User: What is the target, and where does the binder sit?

Advisor: The target is a thioesterase family protein from Gemmatimonadetes. Its site combines an exposed strand, a helical patch of phenylalanines and neighbouring loops. All structures and binding outcomes here are computed, not measured.

User: Here is the target sequence: MAHEFTYTRRVEFADTDAAGVAHFASFFRFMEEAEHAFYRSLGSSAYRIEEDRVEGMPRVSVSCDYLSPVRYDDELAVHIVVREKTAKAIGYEVRFDRLGGAEPVTVARGAMKVVHVTRGHGVRDWTVTELPAALLERIEVAPEPDPGPRHGGAA

And the starting minibinder, 64 residues long: GRILRARLEQEFVRDENGEFVADANLTLTYRDDAGEIRVRRFSARSPDLMAVNDLVDAKFQRAM

Folding the sequences together gives this model.
Amino acid sequence: MAHEFTYTRRVEFADTDAAGVAHFASFFRFMEEAEHAFYRSLGSSAYRIEEDRVEGMPRVSVSCDYLSPVRYDDELAVHIVVREKTAKAIGYEVRFDRLGGAEPVTVARGAMKVVHVTRGHGVRDWTVTELPAALLERIEVAPEPDPGPRHGGAA
Amino acid sequence: GRILRARLEQEFVRDENGEFVADANLTLTYRDDAGEIRVRRFSARSPDLMAVNDLVDAKFQRAM
């Protein structure tokens, strides 16, 4: 059972503005890359064209809080943690760390929620459907952190 | 200005012609040059739900 994944990538010019600072929207792509890499690690895929249908995993909600700027050539670790799972949807928390210094530095935090959808060939409407078997069987919600003296309710 | 938070949400709906489309809503929270916190909201409609990230990129590819 898998409940977390770490994806690393380098910031490229295509991710940045003229000053070499990563665009806010680039982090949405970084989250997508991490999510899709997670599915590949489990023998699945976010998008498939099957003989009888098309399957997708659209992000219905995605957010990011930007804590520190990131620049061309920075290396990022994108940590995703499963916080919610239903038969049809997965919710993630995301942490972005800049690497290369003495210690990693958290530069952004995000969240995303994805649903599984299918449609027939030639059919325009998507239907929310059960997750692929590989994901249903292999993904779990992350264990609740040790609650300590005063943190959080049960997740 | 400096972007502090971005949130993108989308929902499947039917348009006035009955066509299935995605309504996308982007909310940006940022600090303007005067130091004030501002919120801007943008919406768009896409025939393909999977293209919402591309819509965000196209709209804000060179935002500041």
């Amino acid at each position: 059972m898998a409940h977390e994944f770490t994806y690393t990538r380098r910031v490229e010019f295509a991710d940045t503005d003229a000053a070499g600072v990563a665009h806010f929207a680039s982090f949405f792509r970084f989250m997508e890359e991490a999510e899709h890499a997670f599915y590949r690690s489990l023998g699945s895929s976010a998008y498939r064209i099957e003989e009888d249908r098309v399957e997708g995993m659209p992000r219905v909600s995605v957010s990011c809080d930007y804590l520190s700027p990131v620049r061309y050539d920075d290396e990022l670790a994108v940590h995703i943690v499963v916080r919610e799972k239903t038969a049809k949807a997965i919710g993630y928390e995301v942490r972005f760390d800049r690497l290369g210094g003495a210690e990693p530095v958290t530069v952004a935090r995000g969240a995303m929620k994805v649903v599984h959808v299918t449609r027939g060939h030639g059919v325009r409407d998507w239907t929310v459907t059960e997750l692929p078997a590989a994901l249903l069987e292999r993904i779990e919600v992350a264990p609740e952190p040790d609650p300590g003296p005063r943190h959080g309710g049960a997740a | 200005g400096r972007i502090l938070r971005a949130r993108l949400e989308q929902e499947f709906v039917r348009d006035e012609n009955g066509e299935f489309v995605a309504d996308a809503n982007l909310t940006l929270t940022y600090r303007d040059d005067a130091g004030e916190i501002r919120v801007r909201r943008f919406s768009a409609r896409s025939p393909d739900l999977m293209a919402v990230n591309d819509l965000v990129d196209a709209k804000f590819q060179r935002a500041m």

How do they meet?

Advisor: The binder's first strand pairs with the target backbone at Val60, Val62, Cys64 and Tyr66. Its helix covers target Phe24 and Phe28, and its second strand reaches the target loop from Arg124 to Trp126.

User: If we make the binder substitution R5F, do we lose affinity?

Advisor: Yes, predicted affinity falls sharply. Arg5, in the first strand, forms a salt bridge with target Asp65, whereas phenylalanine lies against Asp65 and Leu67. The pose shifts, with binder Ala6 replacing Leu4 as the backbone partner of target Tyr66. That slipped pairing may be the cost, though its cause is unclear. The start remains the running best.

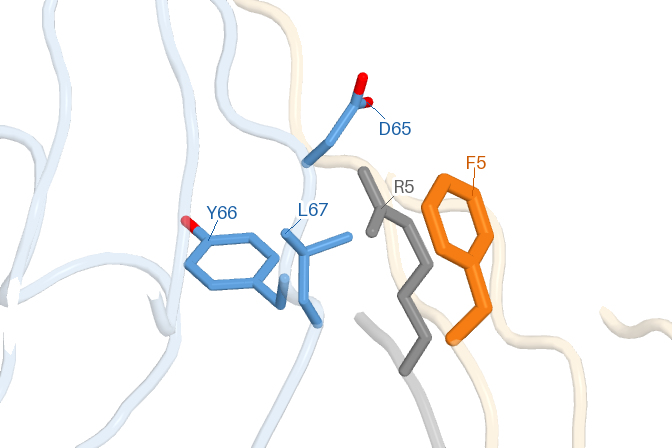
R5F near target Asp65, Tyr66 and Leu67, with the old binder laid onto the new pose, the old side chain gray, the new one orange and target residues blue. In every panel, a dashed line is a polar contact in that particular model; the discussion ignores those that don't recur across predictions.

User: State whether L49P is favourable or unfavourable for binding.

Advisor: Strongly favourable in the prediction. Leu49, in a binder loop, touches target Pro58; proline keeps that contact and adds Trp126. Binder Phe12 also settles against target Val115, Val117 and Val128, although binder Gln10 and Asn53 give up hydrogen bonds. Proline's rigid ring may shape the loop to suit this nonpolar surface. This variant becomes the running best.

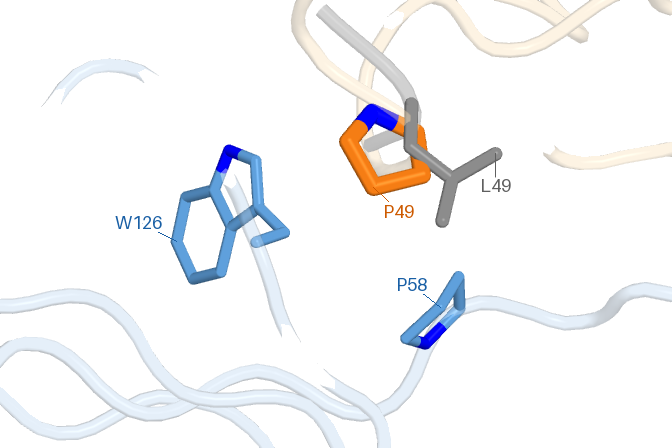
L49P beside target Pro58 and Trp126.

User: Is D57L expected to be affinity-enhancing or affinity-reducing?

Advisor: It is expected to be enhancing. Asp57, on the binder helix, only grazes target Phe24 and Ala25, while leucine nestles against both and Phe28. A hydrophobic side chain probably suits this aromatic patch better than a carboxylate, which is costly to take out of water. D57L joins L49P in the running best.

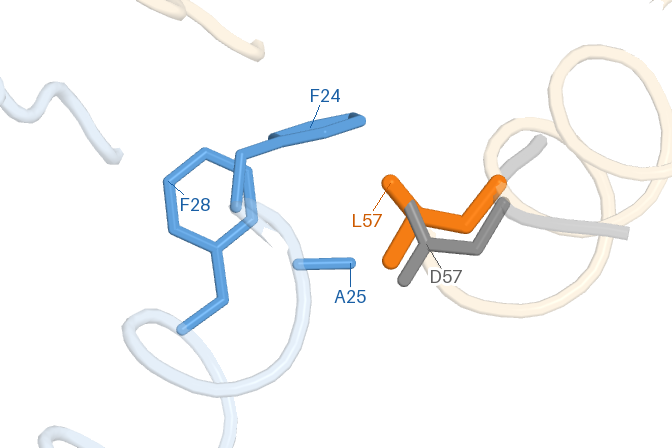
D57L with target Phe24, Ala25 and Phe28.

User: Is binding lost with F20Q?

Advisor: No, predicted binding is preserved. In the second strand, both side chains lie against target Asp125 and Trp126. Phe20's backbone hydrogen bonds to target Arg124 and Asp125 give way to a glutamine bond with the Trp126 backbone, apparently an even trade. The running best keeps Phe20.

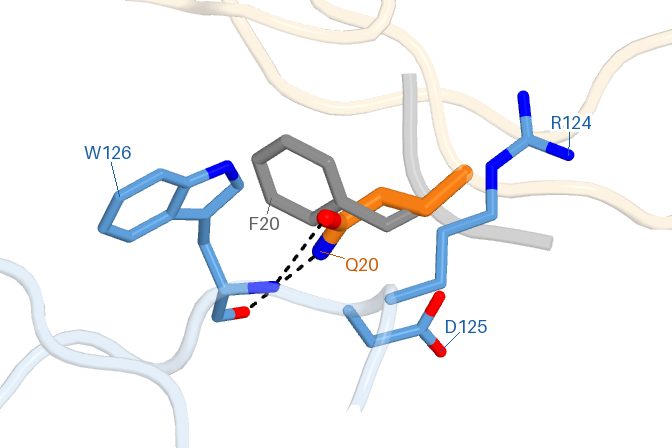
F20Q beside target Arg124, Asp125 and Trp126.

User: If we make R7T, do we lose affinity?

Advisor: No, modelled affinity is kept. Arginine and threonine both rest against target Ser63 from the first strand, so that contact seems to need neither length nor charge. The substitution is not carried forward.

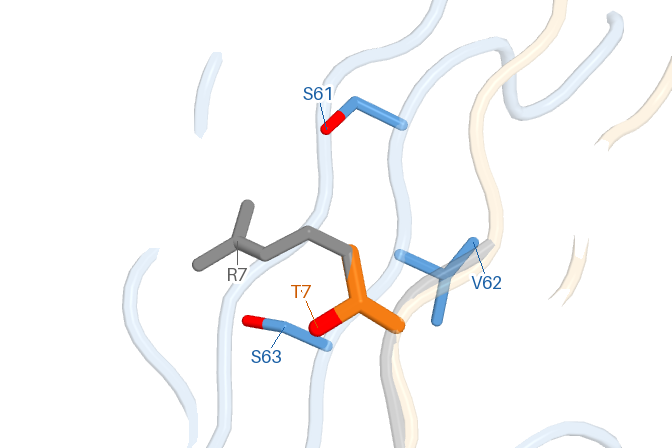
R7T opposite target Ser61, Val62 and Ser63.

User: State whether E19F with F60G is favourable or unfavourable.

Advisor: Favourable, as predicted. In the second strand, Phe19 keeps Glu19's contact with target Arg124 but loses the salt bridge. On the helix, glycine gives up most of Phe60's contact with target Phe24, while neighbouring binder Gln61 gains a hydrogen bond to target His23. Removing bulk may let the helix settle differently, but neither substitution can be credited alone. Both enter the running best.

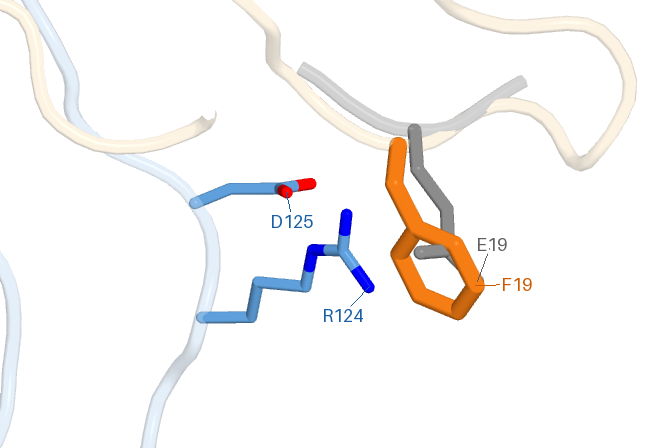
E19F near target Arg124 and Asp125.

User: Is R14F expected to enhance or reduce affinity?

Advisor: It is expected to do neither. Arg14, in the first strand, forms a salt bridge with target Asp125, which phenylalanine hardly reaches. The bridge appears to contribute little, as is common when water competes for the charges. The running best is unchanged.

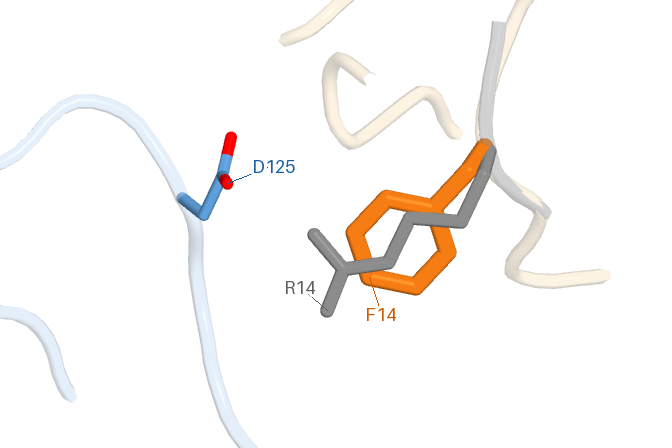
R14F beside target Asp125.

User: Is binding lost with R5A and L57F together?

Advisor: No, it is preserved in the model. Alanine drops the salt bridge to target Asp65, but binder Arg7 takes it up. Phe57 covers target Phe24, Ala25 and Phe28 as leucine does. Both substitutions may be harmless, or their effects may cancel; neither is kept.

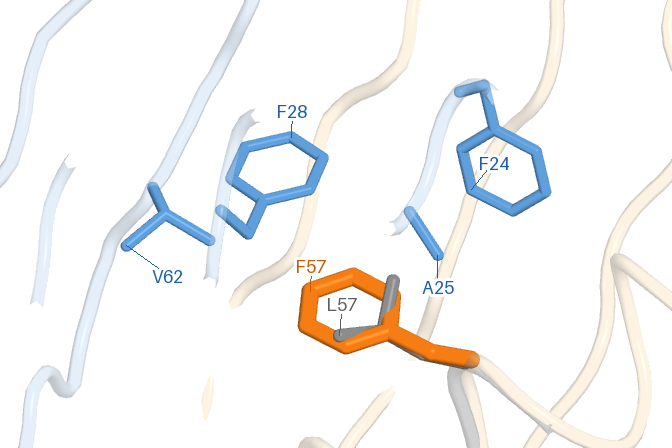
L57F with target Phe24, Ala25, Phe28 and Val62.

User: If we make L4Y, does affinity fall?

Advisor: No, computed affinity holds. This first-strand position bonds to target Tyr66 backbone to backbone, which tyrosine does just as leucine does. Leu4 stays.

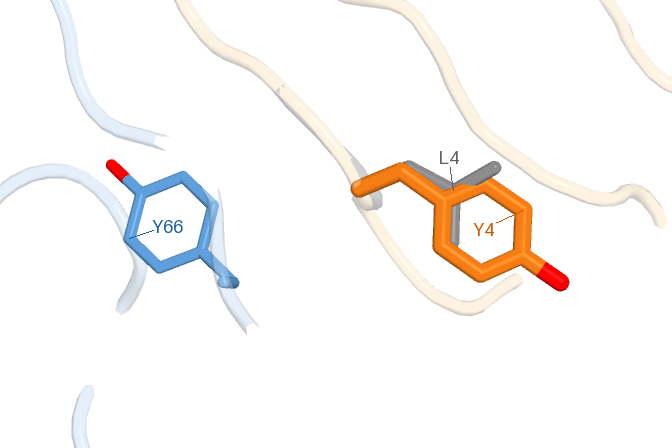
L4Y next to target Tyr66.

User: State whether Q61L is favourable or unfavourable for binding.

Advisor: Neither; the prediction looks neutral. On the helix, leucine loses glutamine's hydrogen bond to target His23 but still touches that residue and adds Phe24. Nonpolar contact may make up for the lost bond. The running best retains Gln61.

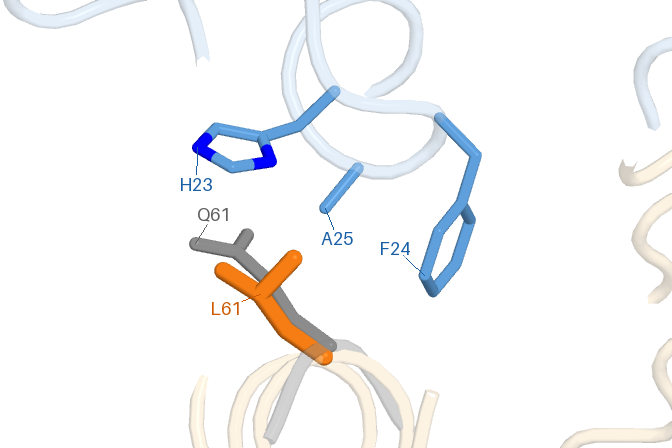
Q61L near target His23, Phe24 and Ala25.

User: Is L4I expected to be affinity-enhancing or affinity-reducing?

Advisor: It is expected to be neither. Isoleucine keeps the same backbone hydrogen bond to target Tyr66. Together with L4Y, this suggests that the main chain does the work here. The substitution is not adopted.

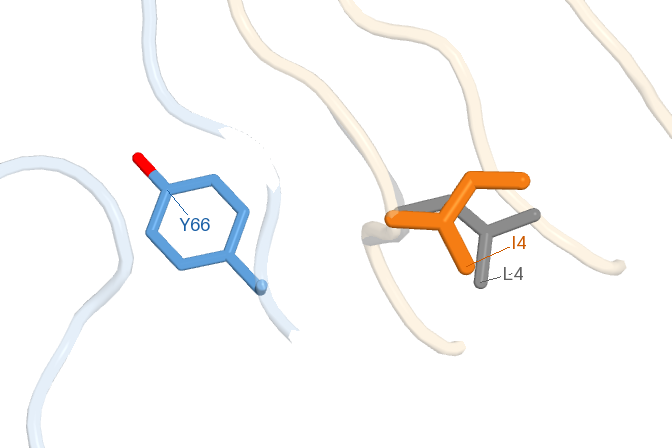
L4I next to target Tyr66.

User: Is binding lost with I3S?

Advisor: No, it is predicted to be preserved. Ile3, in the first strand, touches target Phe24 and Tyr66, while the smaller serine reaches only Tyr66. Binder Arg5 also loses its salt bridge, but binder Met64 comes against Phe24, perhaps compensating. Ile3 stays.

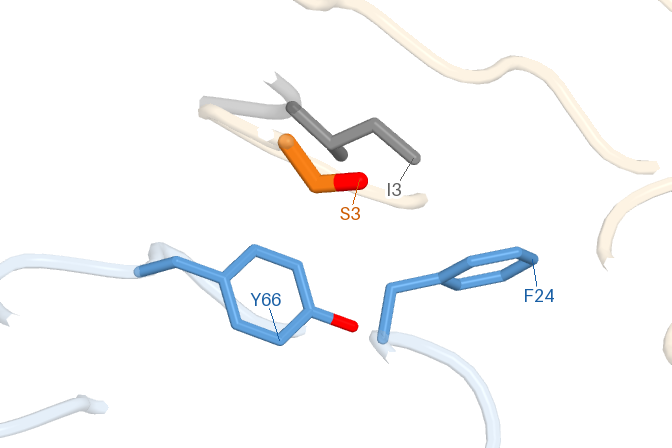
I3S with target Phe24 and Tyr66.

User: If we make Q10T, do we lose affinity?

Advisor: No, predicted affinity is kept. Threonine, which generally suits strands, maintains both glutamine's backbone pairing and its close fit with target Val60. The running best remains as it is.

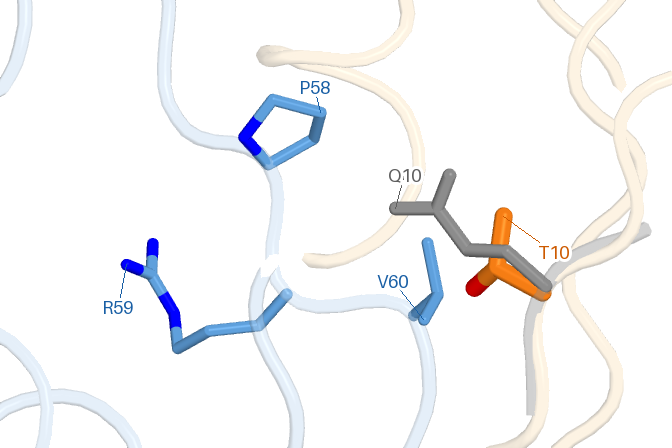
Q10T beside target Pro58, Arg59 and Val60.

User: State whether F20Q with P47D is favourable or unfavourable.

Advisor: Neither; the pair is modelled as neutral. Gln20 again bonds to the backbone of target Trp126. In the binder loop, Pro47 only brushes that tryptophan, whereas Asp47 bonds to it through its own backbone. Binder Phe12 meanwhile leaves target Val60, Val115 and Val128 for Trp126, possibly offsetting the new bonds. Neither substitution is carried forward.

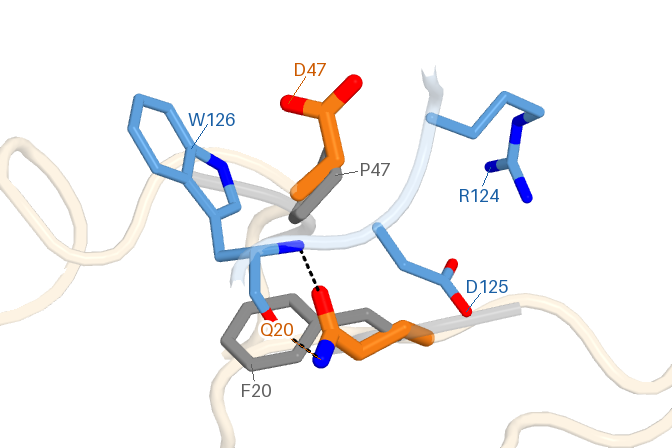
F20Q and P47D with target Arg124, Asp125 and Trp126.

User: Is R5Y with R14K expected to enhance or reduce affinity?

Advisor: It is expected to do neither. Both arginines' salt bridges disappear: Tyr5 instead lies along target Ser63, Cys64 and Asp65, and Lys14 scarcely meets target Asp125. So neither a lost bridge nor an aromatic ring alone seems to explain R5F, which is set in a different background. The running best keeps both arginines.

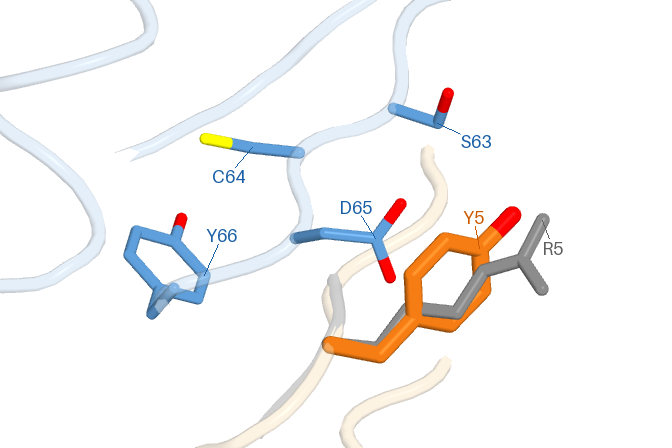
R5Y opposite target Ser63, Cys64, Asp65 and Tyr66.

User: Is binding lost with F12Y?

Advisor: No, computed binding is preserved. Phe12, in the first strand, sits among target Val60, Val115, Val117 and Val128. Tyrosine leaves them to touch target Trp126 and bond to its backbone, plausibly because the hydroxyl needs a polar partner. Binder Arg14 and Phe20 lose contacts with that same loop. Phe12 stays.

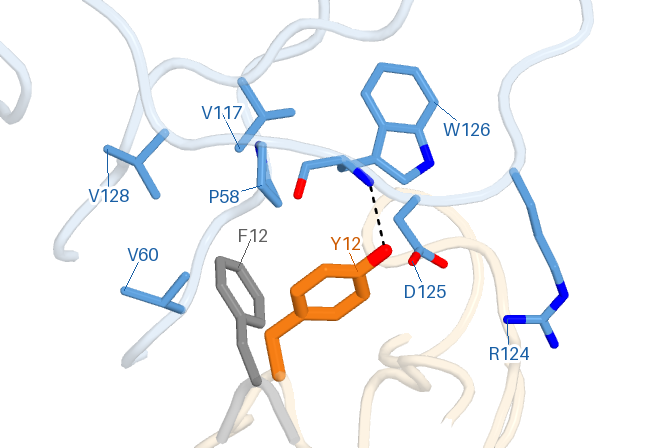
F12Y with target residues including Val60, Val117, Trp126 and Val128.

User: Which design is best overall?

Advisor: The variant carrying E19F, L49P, D57L and F60G. It is predicted to bind far better than the start, and its interface is modelled with confidence.

Its sequence is: GRILRARLEQEFVRDENGFFVADANLTLTYRDDAGEIRVRRFSARSPDPMAVNDLVLAKGQRAM

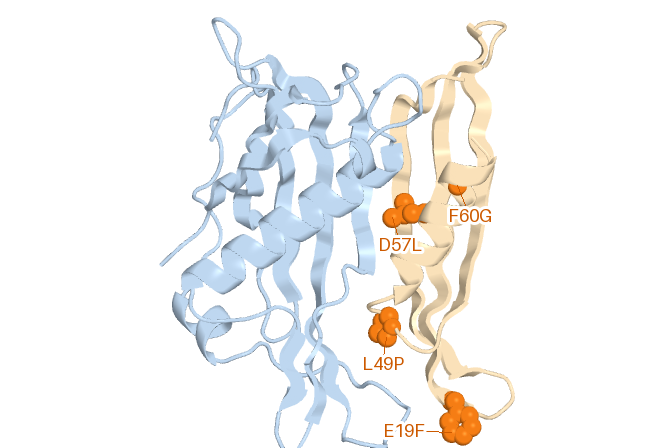
The whole final complex, with the target pale blue, the binder pale orange and side chains that differ from the start as orange spheres.

User: What does this target want from a binder?

Advisor: The predictions favour a strand whose positions 4, 6, 8 and 10 pair with the backbone of target Tyr66, Cys64, Val62 and Val60. Several side chains along it can vary, provided the pairing holds.

They also favour nonpolar cover for two patches. Binder Pro49, from the substitution with the largest predicted gain, meets target Pro58 and Trp126 alongside binder Met50, while Phe12 lies among the target's valines. Binder position 57 prefers a hydrophobic residue such as leucine, joining Ala6 and Leu8 over the target's Phe24 and Phe28 patch. Binder Phe19 and Gly60 are supported only as a pair.

The predictions argue against aspartate facing that aromatic patch, and against substitutions that slide the strand out of register. They give little reason to prioritise salt bridges to target Asp65 or Asp125, or hydrogen bonds to Trp126 that come at the expense of nonpolar contact.